The target is a DUF7668 domain-containing protein from Deinococcus, and the sequence used may represent a single domain of it. The binding site lies mainly on β-strands and adjoining loops, where aromatic and aliphatic side chains sit among acidic ones.

Target sequence: MQHITESQLKAEIKAIISLLVEENYRAIQVQNILPYGNIFVLIERIQQYPGHITMPPDRAFDDLEFIEFEVTEDNFFFQAELNLWFDNQESDLTASFLPSTDQAKSLICLYDLHVL

Starting minibinder, 94 residues: MTLEEIERIMRKIVRKFEKKYRAWIRELKKNKKLSKKEKRERRREFKKELLQEFAGDLKELFEKVFKDASPEEREEIFQMALESYYDLAKVMRQ

This is the structural model for those sequences.
Amino acid sequence: MQHITESQLKAEIKAIISLLVEENYRAIQVQNILPYGNIFVLIERIQQYPGHITMPPDRAFDDLEFIEFEVTEDNFFFQAELNLWFDNQESDLTASFLPSTDQAKSLICLYDLHVL
Amino acid sequence: MTLEEIERIMRKIVRKFEKKYRAWIRELKKNKKLSKKEKRERRREFKKELLQEFAGDLKELFEKVFKDASPEEREEIFQMALESYYDLAKVMRQ
């Protein structure tokens, strides 16, 4: 029975954002981070934004809010949202993170990028 | 109960909550008296309540079907539920 903490989820989210900042889209595909998305759509949405994607400040990750709800004795669903940053400025392009369907490889997946 | 039957029940649960969300968001968008910030806050609160009810319906289904399910079948049923959650999440991002 694996206990998943918010600290672990925040670390995973930060790792995924780091891959986006590094433009390491191959790693995103290989690690199955986008099981329901198209990597080319992801790249297109990011590249349409002015400026260059940059790492959010640590406070953005510390302040992440998780919506969590238990569905079985051993499992729960969650959702987290985080705005991407461009040229060190917070944008309205929002990443949504959900539980991974392939938990042997990752605890979370990047489900969507959208504008709120 | 067969996996096909379980899948149909999960689809009914998802459609129930999709309908609830769509009806609610339509009424929220019609409300010209609320600021954009107030609408975002109300949407977040409603989403939490809706997902709690959704999880409750899934728990009720699991109580009916897990007693007779092998560990492998329980995992498959859980994956079906996760897929159902993704379907609902797609609707709720709007």

The binder meets the site with helices 2 and 3. All structures and effects on binding are computational predictions, not measurements. Each mutant is built on and compared with the reference, the best design so far, which is initially the starting sequence. Mutated positions always belong to the binder.

L to I at position 82 with E to H at position 83 gives a poorer predicted binder. In helix 3 of the reference, L82 rests against target F77, P99 and T101, and E83 hydrogen-bonds to target Y36. The mutant cannot be placed reliably, and the two effects cannot be separated.

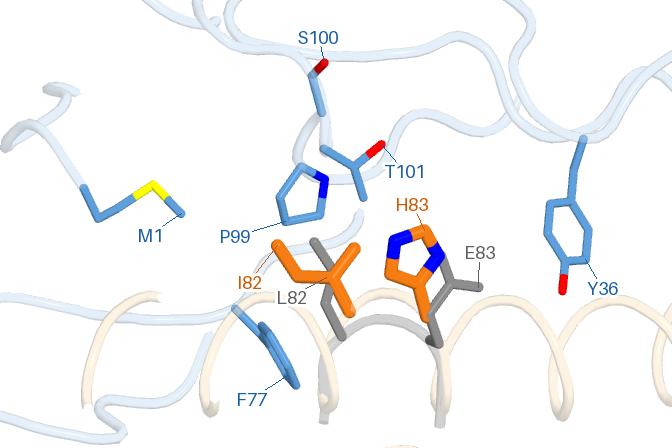
Positions 82 (L to I) and 83 (E to H) near target Y36, F77 and P99, with old side chains gray, new ones orange and target residues blue. These views use one predicted model apiece and draw its polar contacts as dashes; the description keeps to bonds found in a majority of the models.

A mutant carrying K to I at position 47 and A to I at position 81 scores below the reference. Isoleucine cannot keep the salt bridge from helix 2 residue K47 to target E81, and it may crowd target F77, which binder A81 only grazes. No dependable model of the complex confirms either explanation.

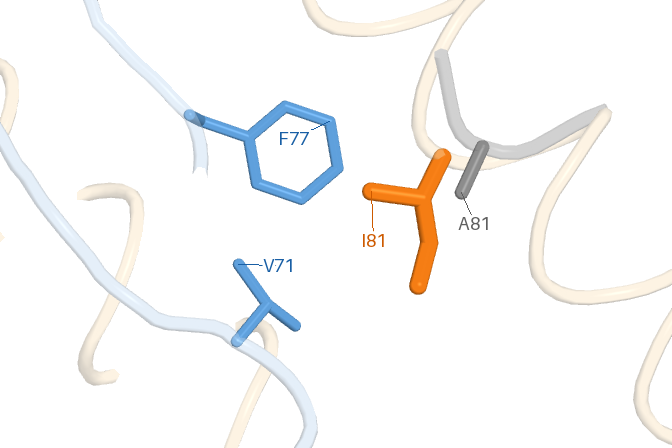
A to I at position 81, beside target V71 and F77.

Y to F at position 86 is expected to reduce affinity greatly. This helix 3 tyrosine lies against target Y36, L98, T101 and Y111 and hydrogen-bonds to the backbone of target P99. Phenylalanine lacks only the hydroxyl, which suggests that this bond matters, although the mutant's binding mode is uncertain.

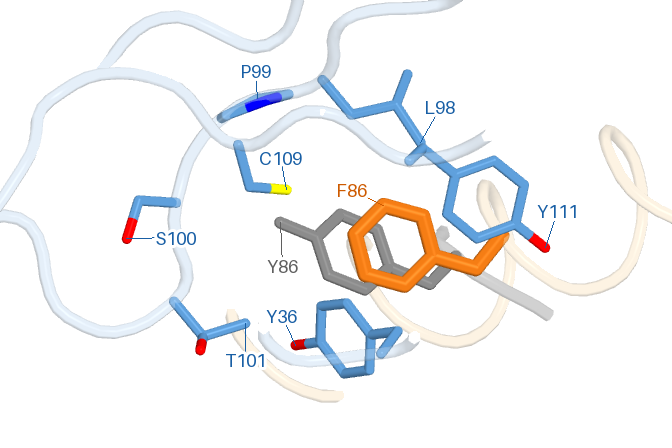
Y to F at position 86, among target Y36, L98, P99 and Y111.

Combining K to M at position 59 with F to L at position 66 is computed to be highly unfavorable. These helix 2 mutations remove the charge that pairs with target E70 and the ring that covers target T72. Either could contribute, and no trustworthy pose emerges.

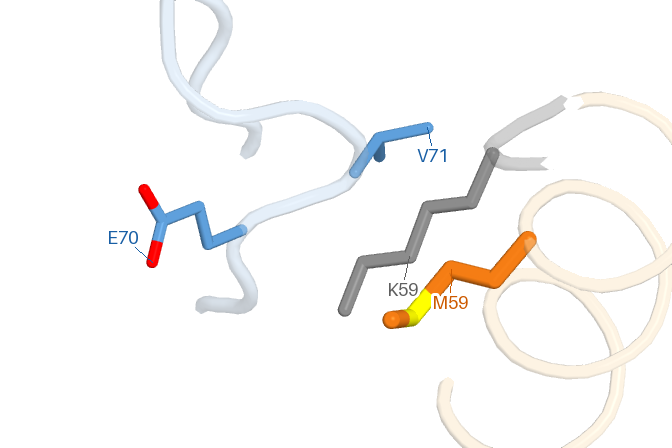
K to M at position 59, next to target E70 and V71.

With A to V at position 81 and Y to W at position 86, the design is predicted to bind more weakly. Valine adds bulk near target F77, while tryptophan is larger than tyrosine and has no hydroxyl to offer the backbone of target P99. The new contacts are unresolved.

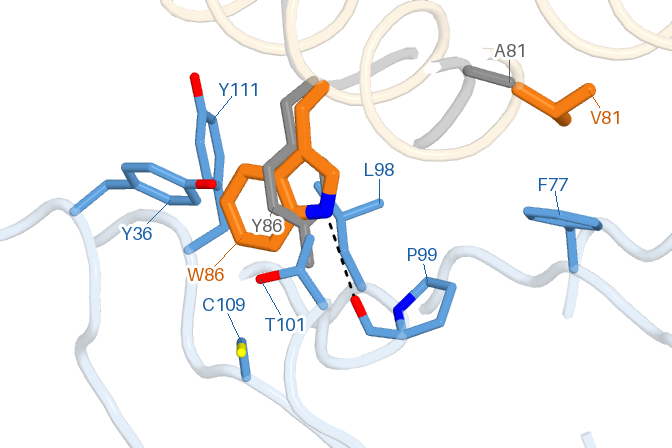
Positions 81 (A to V) and 86 (Y to W), with target F77, P99 and Y111.

K to F at position 59 plus Y to Q at position 86 makes a much poorer predicted binder. Its placement is uncertain, but phenylalanine cannot form the salt bridge to target E70, and glutamine probably cannot replace an aromatic ring against target L98 and Y111.

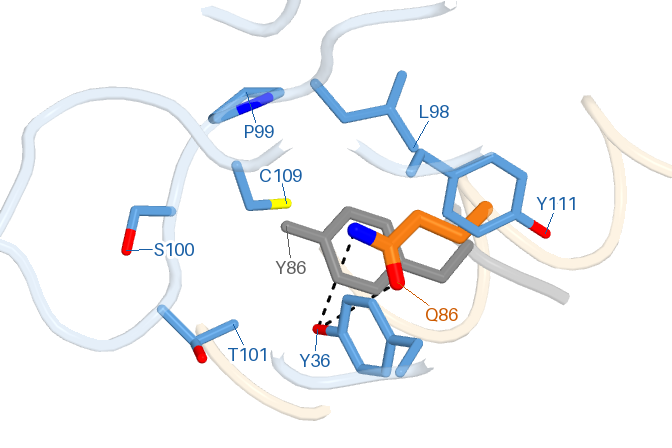
Y to Q at position 86, facing target Y36, L98 and Y111.

The single mutant with L to A at position 82 scores far below the reference. Alanine is presumably too short to fill the space that leucine occupies between target F77, P99 and T101. Although no reliable complex is obtained, the result points to this hydrophobic contact as an anchor.

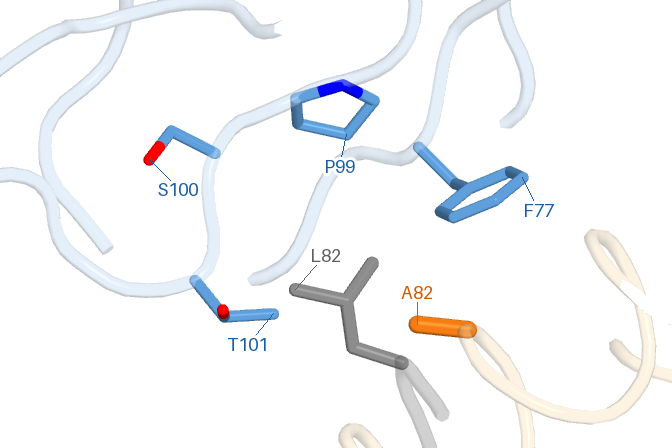
L to A at position 82, with target F77, P99 and T101.

Together, K to V at position 59, F to N at position 66, F to I at position 78 and Y to A at position 86 are expected to reduce affinity sharply. The original side chains reach target E70, T72, N75 and F77, and the surface around target L98. The mutant has no well-defined pose, and with both contacting helices altered, no one mutation can be blamed.

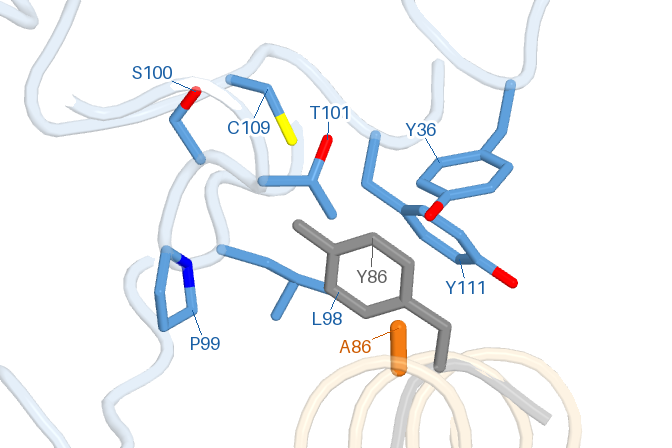
Y to A at position 86, overlaid on the reference pose near target L98, P99 and Y111.

On its own, K to H at position 59 is computed to be unfavorable. Histidine is shorter than lysine and mostly uncharged at neutral pH, so it is probably a weaker partner for target E70. The modelled complex is too uncertain to check this.

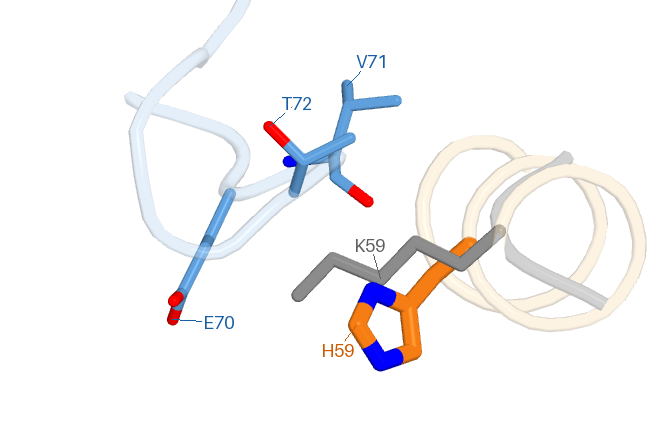
K to H at position 59, alongside target E70, V71 and T72.

E to K at position 83 scores about level with the reference. The hydrogen bond to target Y36 gives way to a glancing contact, so both that bond and the negative charge appear dispensable. The starting design remains the reference.

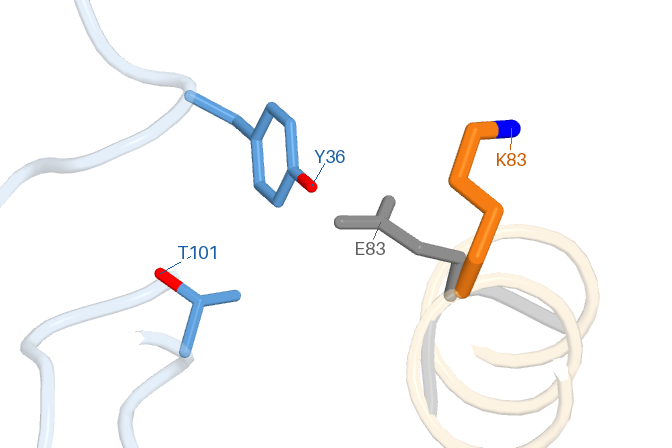
E to K at position 83, near target Y36 and T101.

R to N at position 93 yields a better predicted binder. At the end of helix 3, arginine forms a salt bridge with target D112, whereas asparagine hydrogen-bonds to target S96 and D112 and lies against target H114. Binder R43 also gains contact with target L116. A compact amide seems to fit this polar patch better than a long cation, and the mutant becomes the reference.

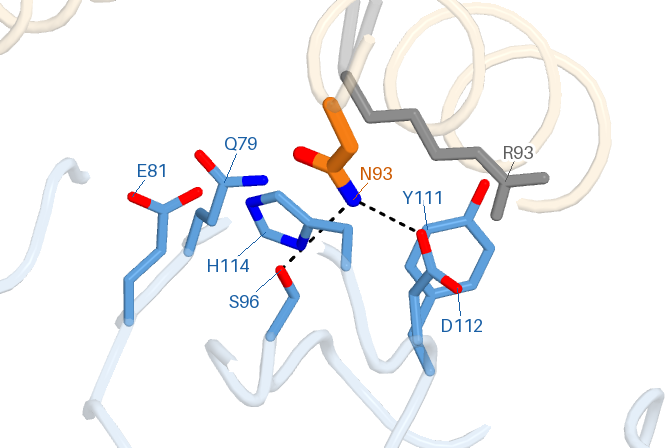
R to N at position 93, with target S96, D112 and H114.

Adding R to Q at position 40 and F to L at position 78 is expected to enhance affinity greatly. In helix 2, Q40 settles against target L116, which arginine only brushes. In helix 3, L78 keeps the contact with target N75 but gives up that with F77. Binder R44 and L82 newly reach target E65 and M1, respectively. The smaller side chains may let the helices seat better, but their separate contributions are unknown. Both are carried forward.

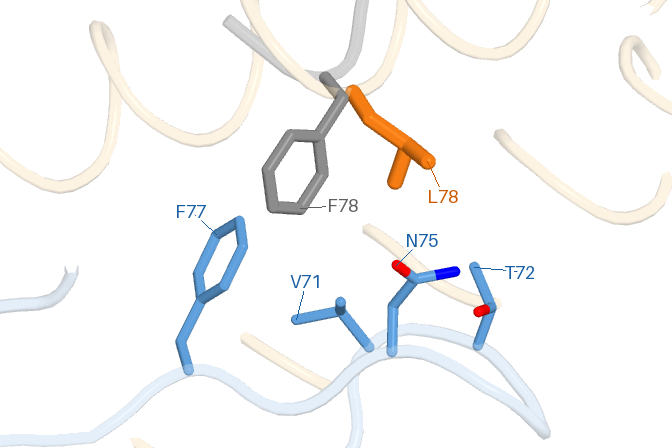
F to L at position 78, beside target N75 and F77.

The mutant with Q to R at position 40, Q to L at position 52, Y to F at position 85 and N to Q at position 93 is predicted to bind far more weakly. Binder R40 leaves target L116, and binder K36 loses a salt bridge to target D92. In helix 3, F85 retains the ring contacts but cannot hydrogen-bond to the backbone of target F78. These losses seem likelier causes than binder L52, which stays peripheral, or Q93, which trades a bond to target D112 for bonds to S96 and H114.

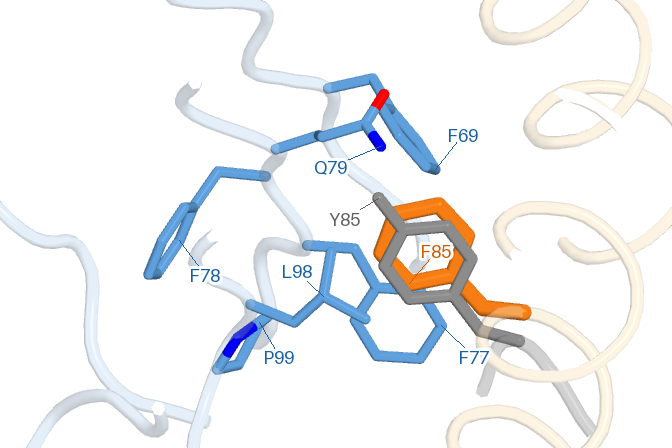
Y to F at position 85, among target F69, F77, F78 and L98.

L to M at position 58, L to I at position 82, Y to D at position 85 and K to A at position 90 are jointly computed to be very unfavorable. Binder I82 no longer reaches target P99 or T101. Binder D85 bonds to target Q79 but abandons F69, F78 and L98, placing a charge by a hydrophobic surface, which is probably costly. The salt bridge from binder K59 to target E70 also breaks, while contacts at positions 58 and 90 change little.

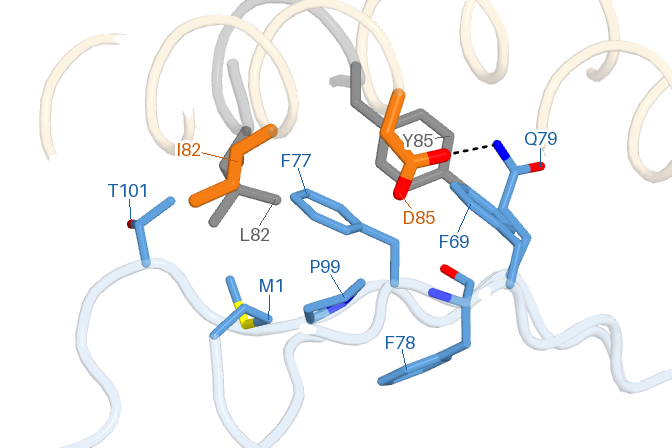
Positions 85 (Y to D) and 82 (L to I), with target F69, F77, Q79 and P99.

L to I at position 51 paired with K to R at position 59 scores far below the reference. Binder I51 still touches target I67 and F69, but R59 bonds to the backbone of target E70 instead of pairing with its carboxylate. Binder R44, K47 and F54 lose contacts with target E65, Q79 and F69, respectively, suggesting that even conservative mutations can disturb the fit of helix 2.

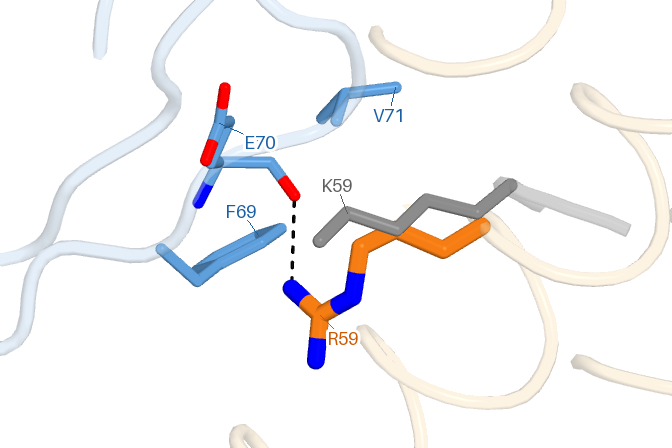
K to R at position 59, near target F69, E70 and V71.

With K to A at position 30, K to R at position 48, A to G at position 55 and D to L at position 87, the design is predicted to bind more tightly. Binder R48 stays on target I67 and forms a salt bridge with E65. Binder G55 only skims target F69, and the missing methyl may let helix 2 approach closer, consistent with a new bond from binder Q52 to the backbone of target E68. Binder Y85 and A89 gain contacts with target P99 and Y111, respectively, although L82 leaves target M1. Positions 30 and 87 make little or no contact. No mutation is tested alone, and all four enter the reference.

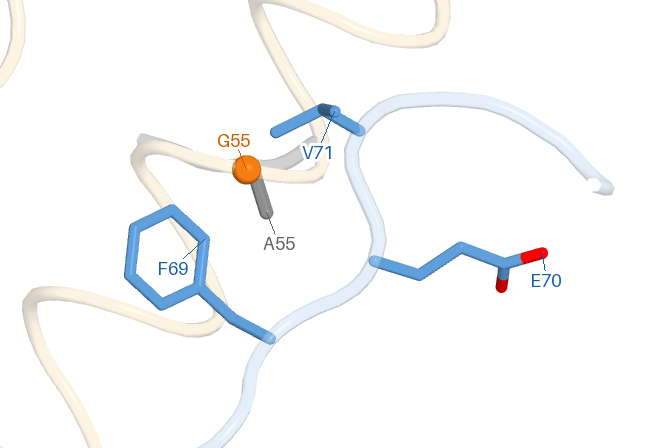
A to G at position 55, opposite target F69, E70 and V71.

Y to L at position 85 produces a poorer predicted binder. Leucine still meets target F69, F77 and L98, but loses F78 and P99, including the backbone hydrogen bond to F78. Polar links from helix 2 to target E68, Q79 and E81 are also lost. Hydrophobicity alone apparently cannot replace tyrosine's reach and hydroxyl.

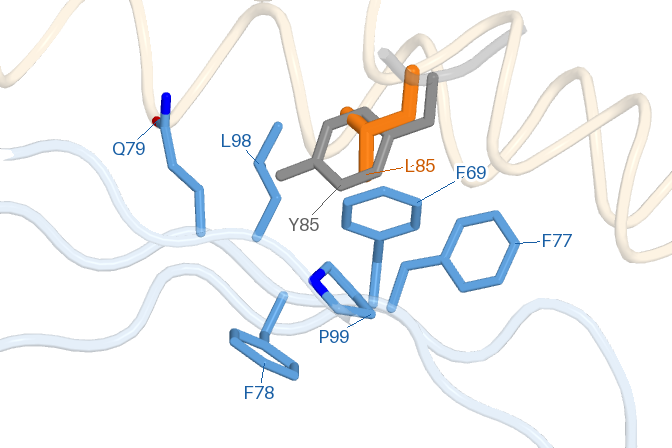
Y to L at position 85, with target F69, F77, F78 and P99.

Introducing K to L at position 47, F to A at position 54, Q to F at position 79 and Y to F at position 85 is expected to reduce affinity substantially. Binder L47 forfeits the polar bonds to target Q79 and E81, A54 falls short of target F69, and F85 lacks the bond to the backbone of target F78. Binder F79 finds no stable partner. New contacts with target L116 and N83 apparently do not compensate, and the reference is retained.

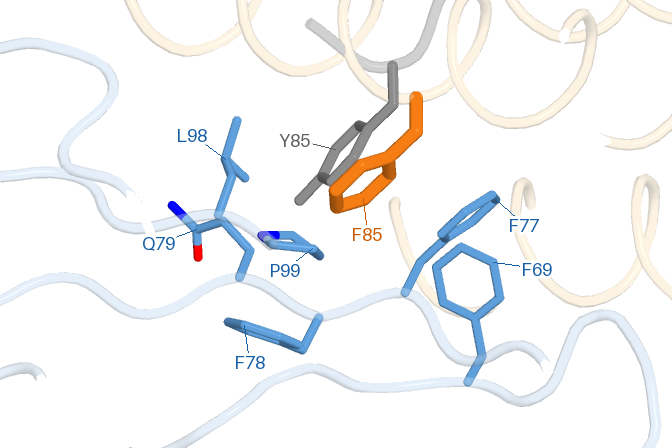
Y to F at position 85, beside target F69, F78, L98 and P99.

The best design overall carries K to A at position 30, R to Q at position 40, K to R at position 48, A to G at position 55, F to L at position 78, D to L at position 87 and R to N at position 93. It is a far better predicted binder than the start, and its interface is modelled with confidence.

Final sequence: MTLEEIERIMRKIVRKFEKKYRAWIRELKANKKLSKKEKQERRREFKRELLQEFGGDLKELFEKVFKDASPEEREEILQMALESYYLLAKVMNQ

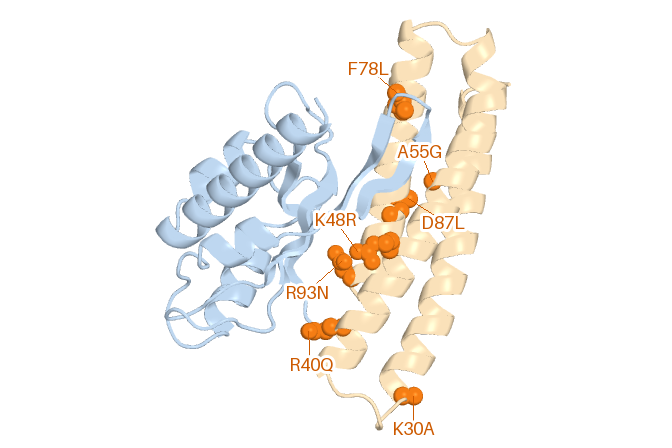
The final complex, with the target pale blue, the binder pale orange and side chains that differ from the start as orange spheres.

The predictions favor a binder anchored by helix 3, with L82, Y85 and Y86 covering the hydrophobic surface around target F77, L98 and P99, and both tyrosines hydrogen-bonding to the target backbone. On helix 2, they favor hydrophobic L51, F54, F62 and F66 along the target stretch from I67 to T72, with basic K47, R48 and K59 opposite target E81, E65 and E70, respectively. Asparagine is preferred at position 93, whereas binder Q40, L78, R48 and G55 are supported only in combinations. Position 83 tolerates charge reversal. The predictions argue against shortening binder L82, replacing either anchoring tyrosine even with another aromatic residue, and giving up the lysine salt bridges at positions 47 and 59.